Interviewer: How does a nanobody grip exposed strands where aromatic side chains lie among charged ones? That is the problem posed by this bacterial PilZ domain-containing protein.

The target sequence is: MRNITFSSAGIQNHRRDRRLSMLRLNLEADGIEYNSCDWGLGGIRVEGLIPDRKLDESLPIKGSGVRKEQYLFIEVMATIVRINEAEAETALRFDDLTAEDLDTLEALITGRRITA

The starting nanobody is: DVQLVESGGGLVQAGGSLRVSCAASGRTSSTPITGWFRQAPGKEREFVAAISWIGGFPYYADSVKGRFTISRDSAKNTVYLQMNSLKPEDTAVYYCAALPPRRTTILSSSDHYKYWGQGTQVTVSS

The two are predicted to dock like this:
């Protein structure tokens, strides 16, 4: 079985600082908010189980993050690809990111300022 | 829509402290960031601080770092600005503001904030 781990580690900080400061991507699903455990351009693993949702189910989610003075926001469909009941974690794959969504996630990772 | 009501302004001596509050009502789930701006007589409105509702991540203007603390109480839909070590130059009308969900926003840019309160006066006497 493939191990699904999403990571922004290659873009965040120096390799040693990576464990001490993880970039957060706040996720909202069904009106409930979740903190990221890790995430990258392909998806997100969150703290918590999403009530009434099952493996392989696609659902709308909102993602947001703040880096320095820049707040970034996306709305995308995501598919639940793993439910870890023992650790109370859910992993989701982003479905069909638009070019704007991808640019937004990349800007959060790199710290690049997006000008309107 | 979202409505914002500031309270807690007043007169305080230099070196003193004051806490202002911003109570949000309405469709508050559509405003992931809430912040404070201020405007002194004859000056442009300037950014003070902002906080995310999820995670409680603050961001401050350099002029207030270390003196002001922004916080929130999600159960009450209220954001607080604790202002310590107040100086006469902190005298201003303090406005609560909230941003809509947008792909990108510069937290310090007032043009990005959609919802605004009517303001509360803070006066710091010498």

Designer: It has to cover greasy surface while satisfying nearby polar groups. All structures and outcomes here are computed, and no experiment confirms them. Numbering is sequential along each chain. Substitutions are always in the nanobody, and the residues they touch are the target's. Each variant builds on the reference, the best design so far.

Interviewer: What happens in CDR2 with asparagine in place of Gly56 and tyrosine in place of Phe57?

Designer: Gly56 has no steady contact, and Phe57 rests on target Arg24. The variant scores above the starting design and becomes the reference. Tyr57 lies against Val66, while Asn56 finds no lasting partner. The added hydroxyl may help reposition the ring, but neither substitution is tested alone.

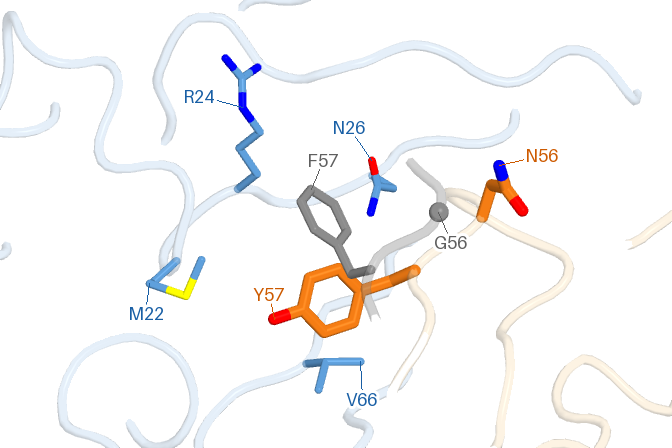
Tyrosine in place of Phe57 and asparagine in place of Gly56 near target Arg24, Asn26 and Val66, with old side chains gray, new ones orange and target residues blue. Here and below, any dashes link polar atoms that lie close in one sampled model; a bond that most other predictions lack is treated as absent in the text.

Interviewer: In CDR3, what about lysine in place of Arg102, phenylalanine in place of Ile106 and isoleucine in place of Leu107?

Designer: Arg102 grazes target Phe73 and Ala116, and Ile106 meets Glu69, Gln70 and Arg113. Leu107 covers Val66, Glu69 and Tyr71, pairing backbones with Glu69. This scores far below the reference. Ile107 keeps the backbone bond but loses Val66 and Tyr71, and Phe106 loses Glu69. Isoleucine's earlier branching may fit poorly at 107.

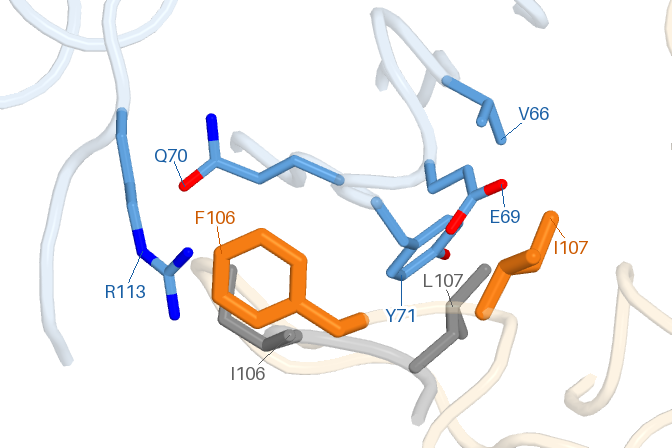
Phenylalanine in place of Ile106 and isoleucine in place of Leu107, near target Val66, Glu69, Gln70 and Tyr71.

Interviewer: And isoleucine in place of both Tyr57 and Thr105?

Designer: Tyr57 touches target Val66, and Thr105 pairs backbones with Tyr71. The pair lands far below the reference. No reliable pose emerges, so contacts cannot explain the drop.

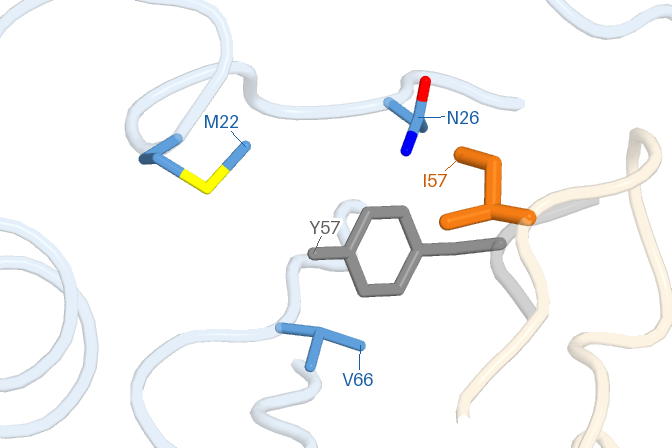
Isoleucine in place of Tyr57, overlaid on the earlier pose near target Met22, Asn26 and Val66.

Interviewer: How about isoleucine in place of Tyr59 and tyrosine in place of Arg103?

Designer: Tyr59, in CDR2, leans on target Glu69. Arg103 forms a salt bridge with Asp103, hydrogen-bonds to the target's Thr104, pairs backbones with Phe73 and touches Glu100 and Ile114. The result is far below the reference, with the binding position uncertain. Tyrosine cannot supply the positive charge that suits this acidic helix, a plausible cost.

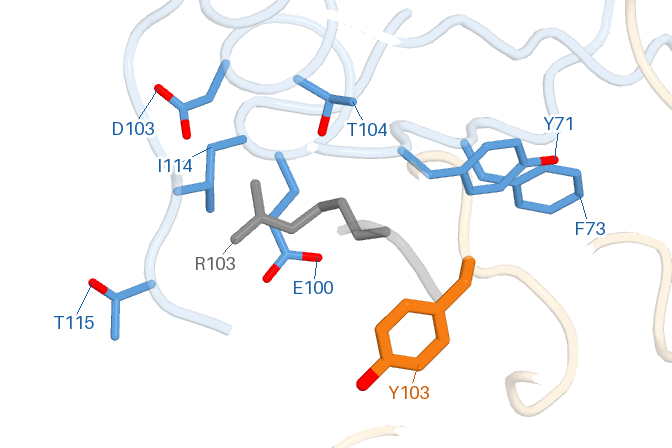
Tyrosine in place of Arg103, overlaid on the earlier pose near target Phe73, Glu100, Asp103 and Thr104.

Interviewer: Suppose we take proline in place of Ile33 and isoleucine in place of Tyr57?

Designer: Ile33, in CDR1, sits against target Tyr71, and Tyr57 against Val66. That scores far below the reference, without a trustworthy pose. Both variants with Ile57 fare badly, which casts suspicion on it, though proline could also distort CDR1.

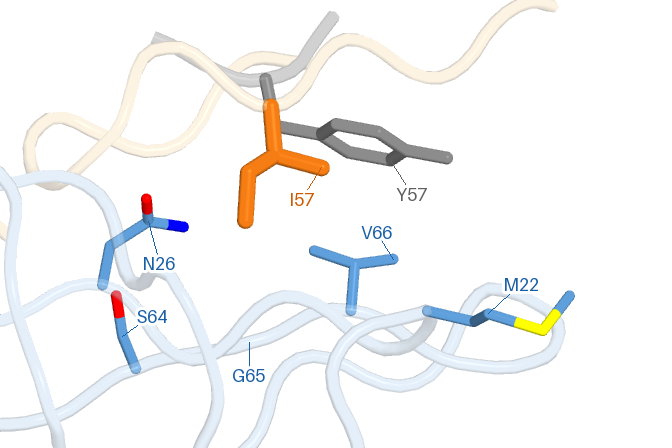
Isoleucine in place of Tyr57, near target Asn26, Ser64, Gly65 and Val66.

Interviewer: What of isoleucine in place of Pro32, with valine in place of both Thr104 and Thr105?

Designer: Pro32 has no stable contact in the reference. The nanobody's Thr104 hydrogen-bonds to target Gln70 and touches Ile114, while Thr105 pairs backbones with Tyr71. This variant scores far above the reference and replaces it. Ile32 reaches Tyr71 and Phe73, Val104 nestles against Leu72 and Ile114, and Val105 keeps the backbone bond. Valine resembles threonine with a methyl replacing the hydroxyl, so the set probably buries more nonpolar surface while preserving the strand. The three share the credit.

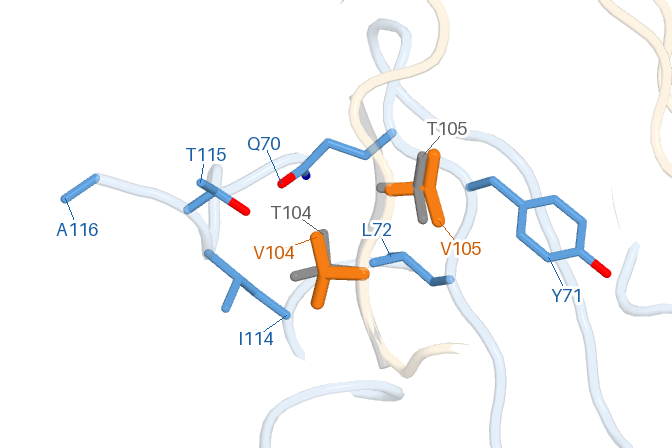
Valine in place of Thr104 and Thr105, near target Gln70, Tyr71, Leu72 and Ile114.

Interviewer: From there, what about leucine in place of Ile54 and proline in place of Tyr57?

Designer: Ile54, in CDR2, touches target Phe73, and its backbone bonds to Ser64 and Tyr71. Tyr57 now lies among Arg24, Asn26, Ser64, Gly65, Val66 and Tyr71, hydrogen-bonding to the backbone of the first three. The variant scores below the reference. Leu54 meets Glu28 and Phe73, but Pro57 holds nothing steadily. New bonds from the nanobody's Asn56 to Asn26 and Ser64 apparently compensate only partly.

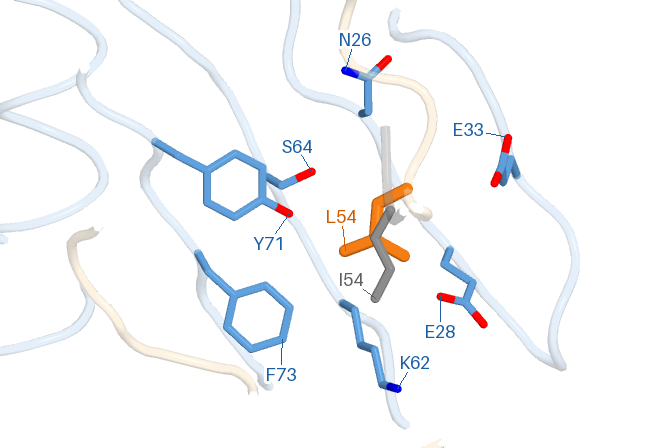
Leucine in place of Ile54, near target Glu28, Ser64, Tyr71 and Phe73.

Interviewer: And proline in place of Tyr57 with threonine in place of Ser108?

Designer: Tyr57 fills that same niche, and Ser108, in CDR3, hydrogen-bonds to target Glu69. These come out far below the reference. Thr108 keeps the bond, but Pro57 only brushes Arg24, and Ile54 loses its backbone bonds. CDR2 seems to loosen without the aromatic ring.

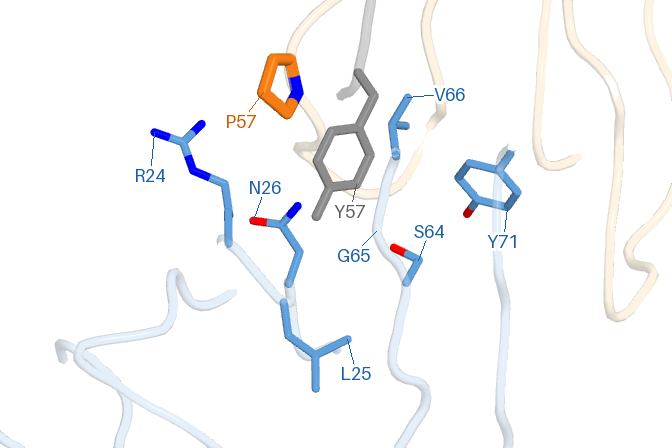
Proline in place of Tyr57, near target Arg24, Asn26, Ser64 and Val66.

Interviewer: What if proline in place of Tyr57 comes with methionine in place of Leu107 and aspartate in place of Ser109?

Designer: Besides Tyr57's network, this involves Leu107's packing on target Val66 and Tyr71 and its backbone bond to Glu69. Ser109 has no regular partner. The combination falls far below the reference. Met107 preserves leucine's contacts and Asp109 gains none, while Pro57 makes only glancing ones, so proline is the likeliest cause.

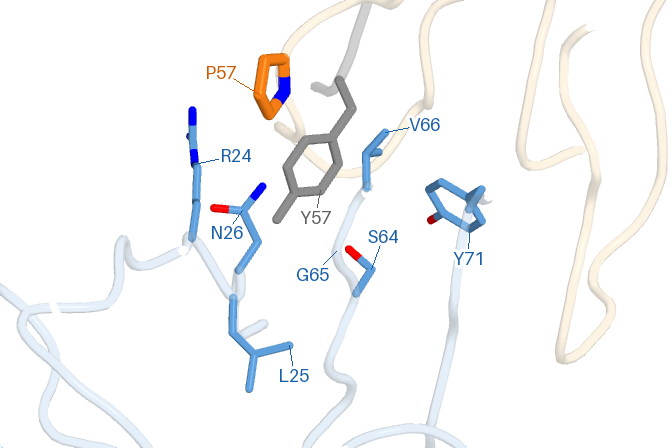
Proline in place of Tyr57, near target Arg24, Gly65, Val66 and Tyr71.

Interviewer: How do isoleucine in place of Thr31 and asparagine in place of Ile106 fare?

Designer: Thr31, in CDR1, makes no steady contact, and Ile106 rests against target Glu69 and Gln70. The variant scores above the reference and is carried forward. Asn106 hydrogen-bonds to Gln70, and the nanobody's Tyr59 gains a bond to Glu69. An amide plausibly suits these polar neighbours better than a hydrocarbon does. Ile31 has no consistent partner, though it may help indirectly.

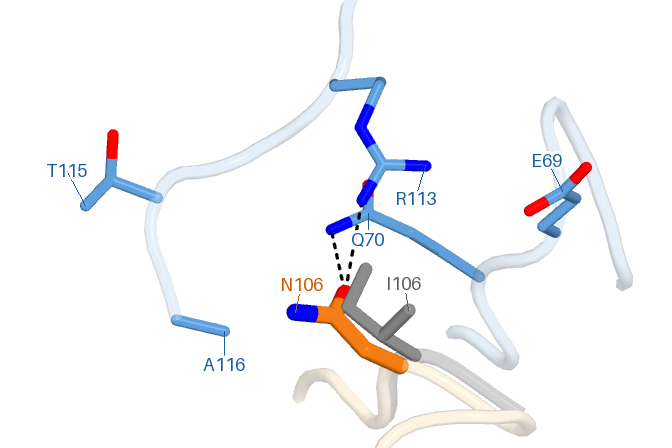
Asparagine in place of Ile106, near target Glu69, Gln70 and Arg113.

Interviewer: Consider proline in place of Tyr57, isoleucine in place of Val105 and threonine in place of Asn106.

Designer: Tyr57 occupies its niche, Val105 both touches and pairs backbones with target Tyr71, and Asn106 bonds to Gln70. Together the substitutions score far below the reference. Pro57 makes just a backbone bond to Tyr71, Ile105 shifts its packing to Phe73, and Thr106 gives up the Gln70 bond. Both loops appear to pay a price.

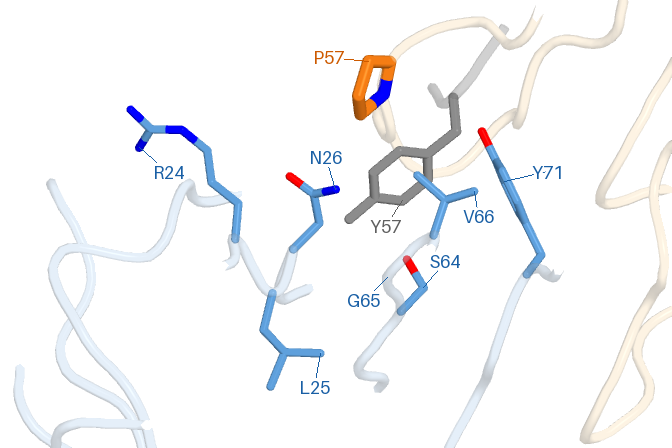
Proline in place of Tyr57, near target Asn26, Ser64, Val66 and Tyr71.

Interviewer: What about glutamine in place of Tyr57 and serine in place of Arg103?

Designer: Tyr57 bonds to the backbone of target Asn26 and Ser64, and Arg103 holds the salt bridge to Asp103. Far below the reference is where this scores, with no dependable pose. Glutamine lacks the flat ring, and serine lacks arginine's reach and charge. Either could matter.

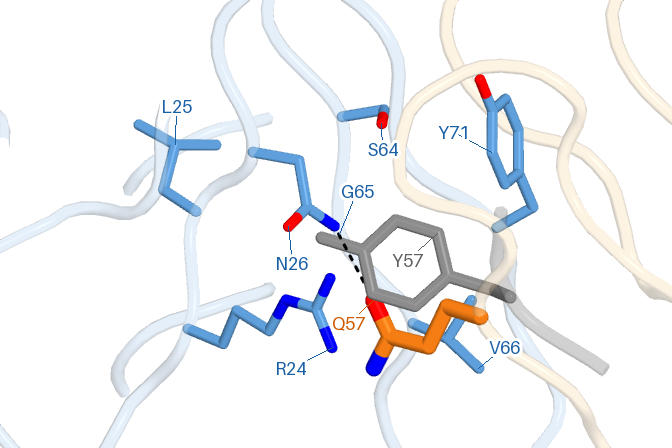
Glutamine in place of Tyr57, near target Arg24, Asn26, Ser64 and Tyr71.

Interviewer: And asparagine in place of Ile54, phenylalanine in place of Tyr57 and glutamine in place of Leu107?

Designer: Ile54 now touches target Lys62 and Phe73, Tyr57 has its backbone partners, and Leu107 lies on Tyr71. The variant scores far below the reference and cannot be placed with confidence. Two greasy contacts turn polar and a hydroxyl disappears. The starting design has a pose with Phe57, so phenylalanine alone may not explain this.

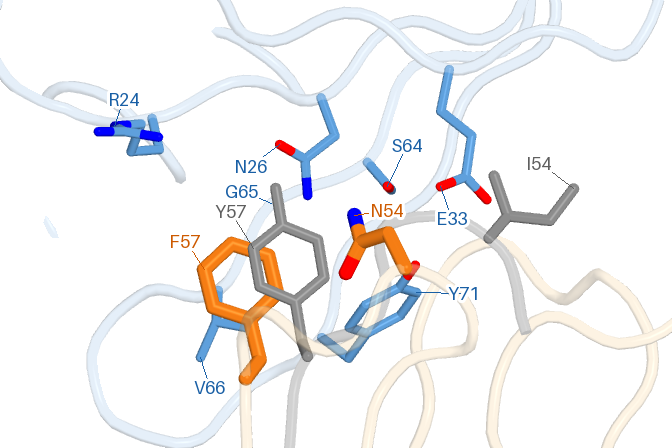
Phenylalanine in place of Tyr57 and asparagine in place of Ile54, near target Asn26, Ser64 and Tyr71.

Interviewer: What comes of valine in place of Ile32, isoleucine in place of Val104 and leucine in place of Ser108?

Designer: Ile32 covers target Tyr71 and Phe73, Val104 fits against Leu72, Ile114 and Ala116, and Ser108 skims Glu69. The trio scores far below the reference. Val32 hardly reaches the rings, Ile104 loses Ala116, and Leu108 presses on Glu69. The hydrogen bonds from Tyr59 and Asn106 vanish too. Size seems to matter even among similar side chains.

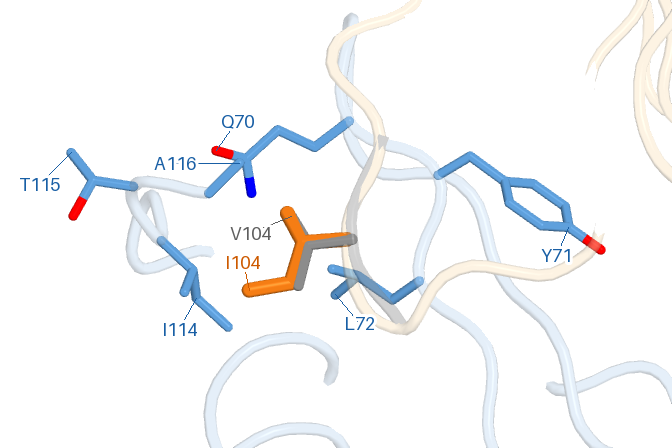
Isoleucine in place of Val104, near target Leu72, Ile114 and Ala116.

Interviewer: How about glutamine in place of Ile54, tyrosine in place of Asn56 and aspartate in place of Val104?

Designer: Ile54 meets target Lys62 and Phe73, Asn56 lightly touches Arg24 and Glu33, and Val104 sits in its nonpolar patch. This ends far below the reference, its pose unresolved. Burying aspartate beside Leu72 and Ile114 would probably be costly, although the others may contribute.

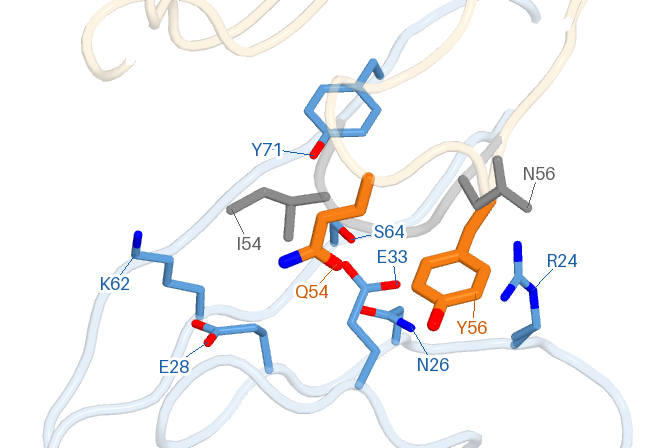
Glutamine in place of Ile54 and tyrosine in place of Asn56, overlaid on the earlier pose near target Arg24, Glu33 and Lys62.

Interviewer: And valine in place of Ile33, with arginine in place of both Ser52 and Leu107?

Designer: All three touch target Tyr71, Ser52 doing so from CDR2. The variant scores far below the reference, and no convincing pose forms. Long, charged side chains may crowd the space around that ring.

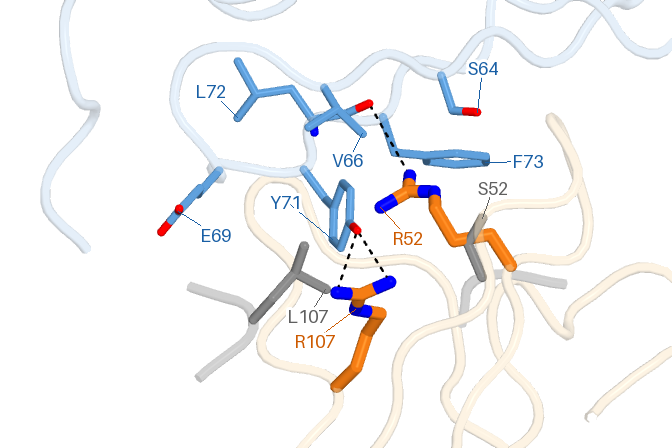
Arginine in place of Ser52 and Leu107, near target Val66, Glu69 and Tyr71.

Interviewer: Which design is best overall?

Designer: The one carrying Ile31, Ile32, Asn56, Tyr57, Val104, Val105 and Asn106. It scores far above the start, and its predicted interface is confident.

Its sequence is: DVQLVESGGGLVQAGGSLRVSCAASGRTSSIIITGWFRQAPGKEREFVAAISWIGNYPYYADSVKGRFTISRDSAKNTVYLQMNSLKPEDTAVYYCAALPPRRVVNLSSSDHYKYWGQGTQVTVSS

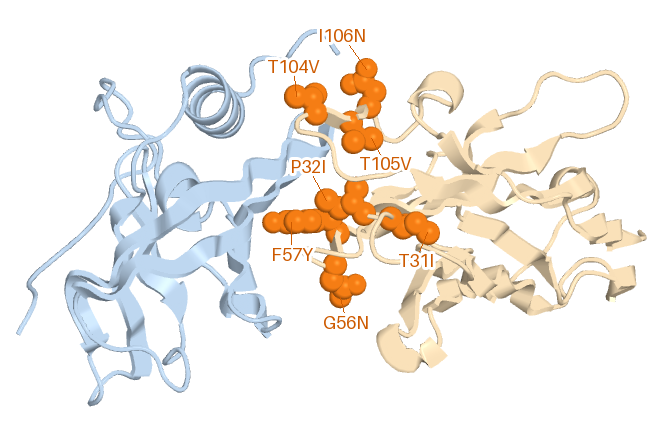
The final complex, with the target pale blue, the nanobody pale orange and side chains that differ from the start as orange spheres.

Interviewer: So what does this target want from a binder?

Designer: The predictions favor a CDR3 that pairs through residues 103, 105 and 107 with the backbone of target Phe73, Tyr71 and Glu69. They favor nonpolar cover for the two rings from the nanobody's Ile32, Ile33, Ile54, Val105 and Leu107, and a compact valine at 104 against target Leu72 and Ile114.

Polar groups do best with specific partners: the nanobody's Arg103 with target Asp103, Asn106 with Gln70, and Tyr59 with Glu69. Position 57 favors tyrosine, offering both a ring and a hydrogen-bonding tip near target Asn26 and Ser64.

Because the substitutions come in groups, the warnings are inferences. The predictions disfavor losing Tyr57 or Arg103, putting polar or charged side chains at 54, 104 or 107, and crowding the target's Tyr71.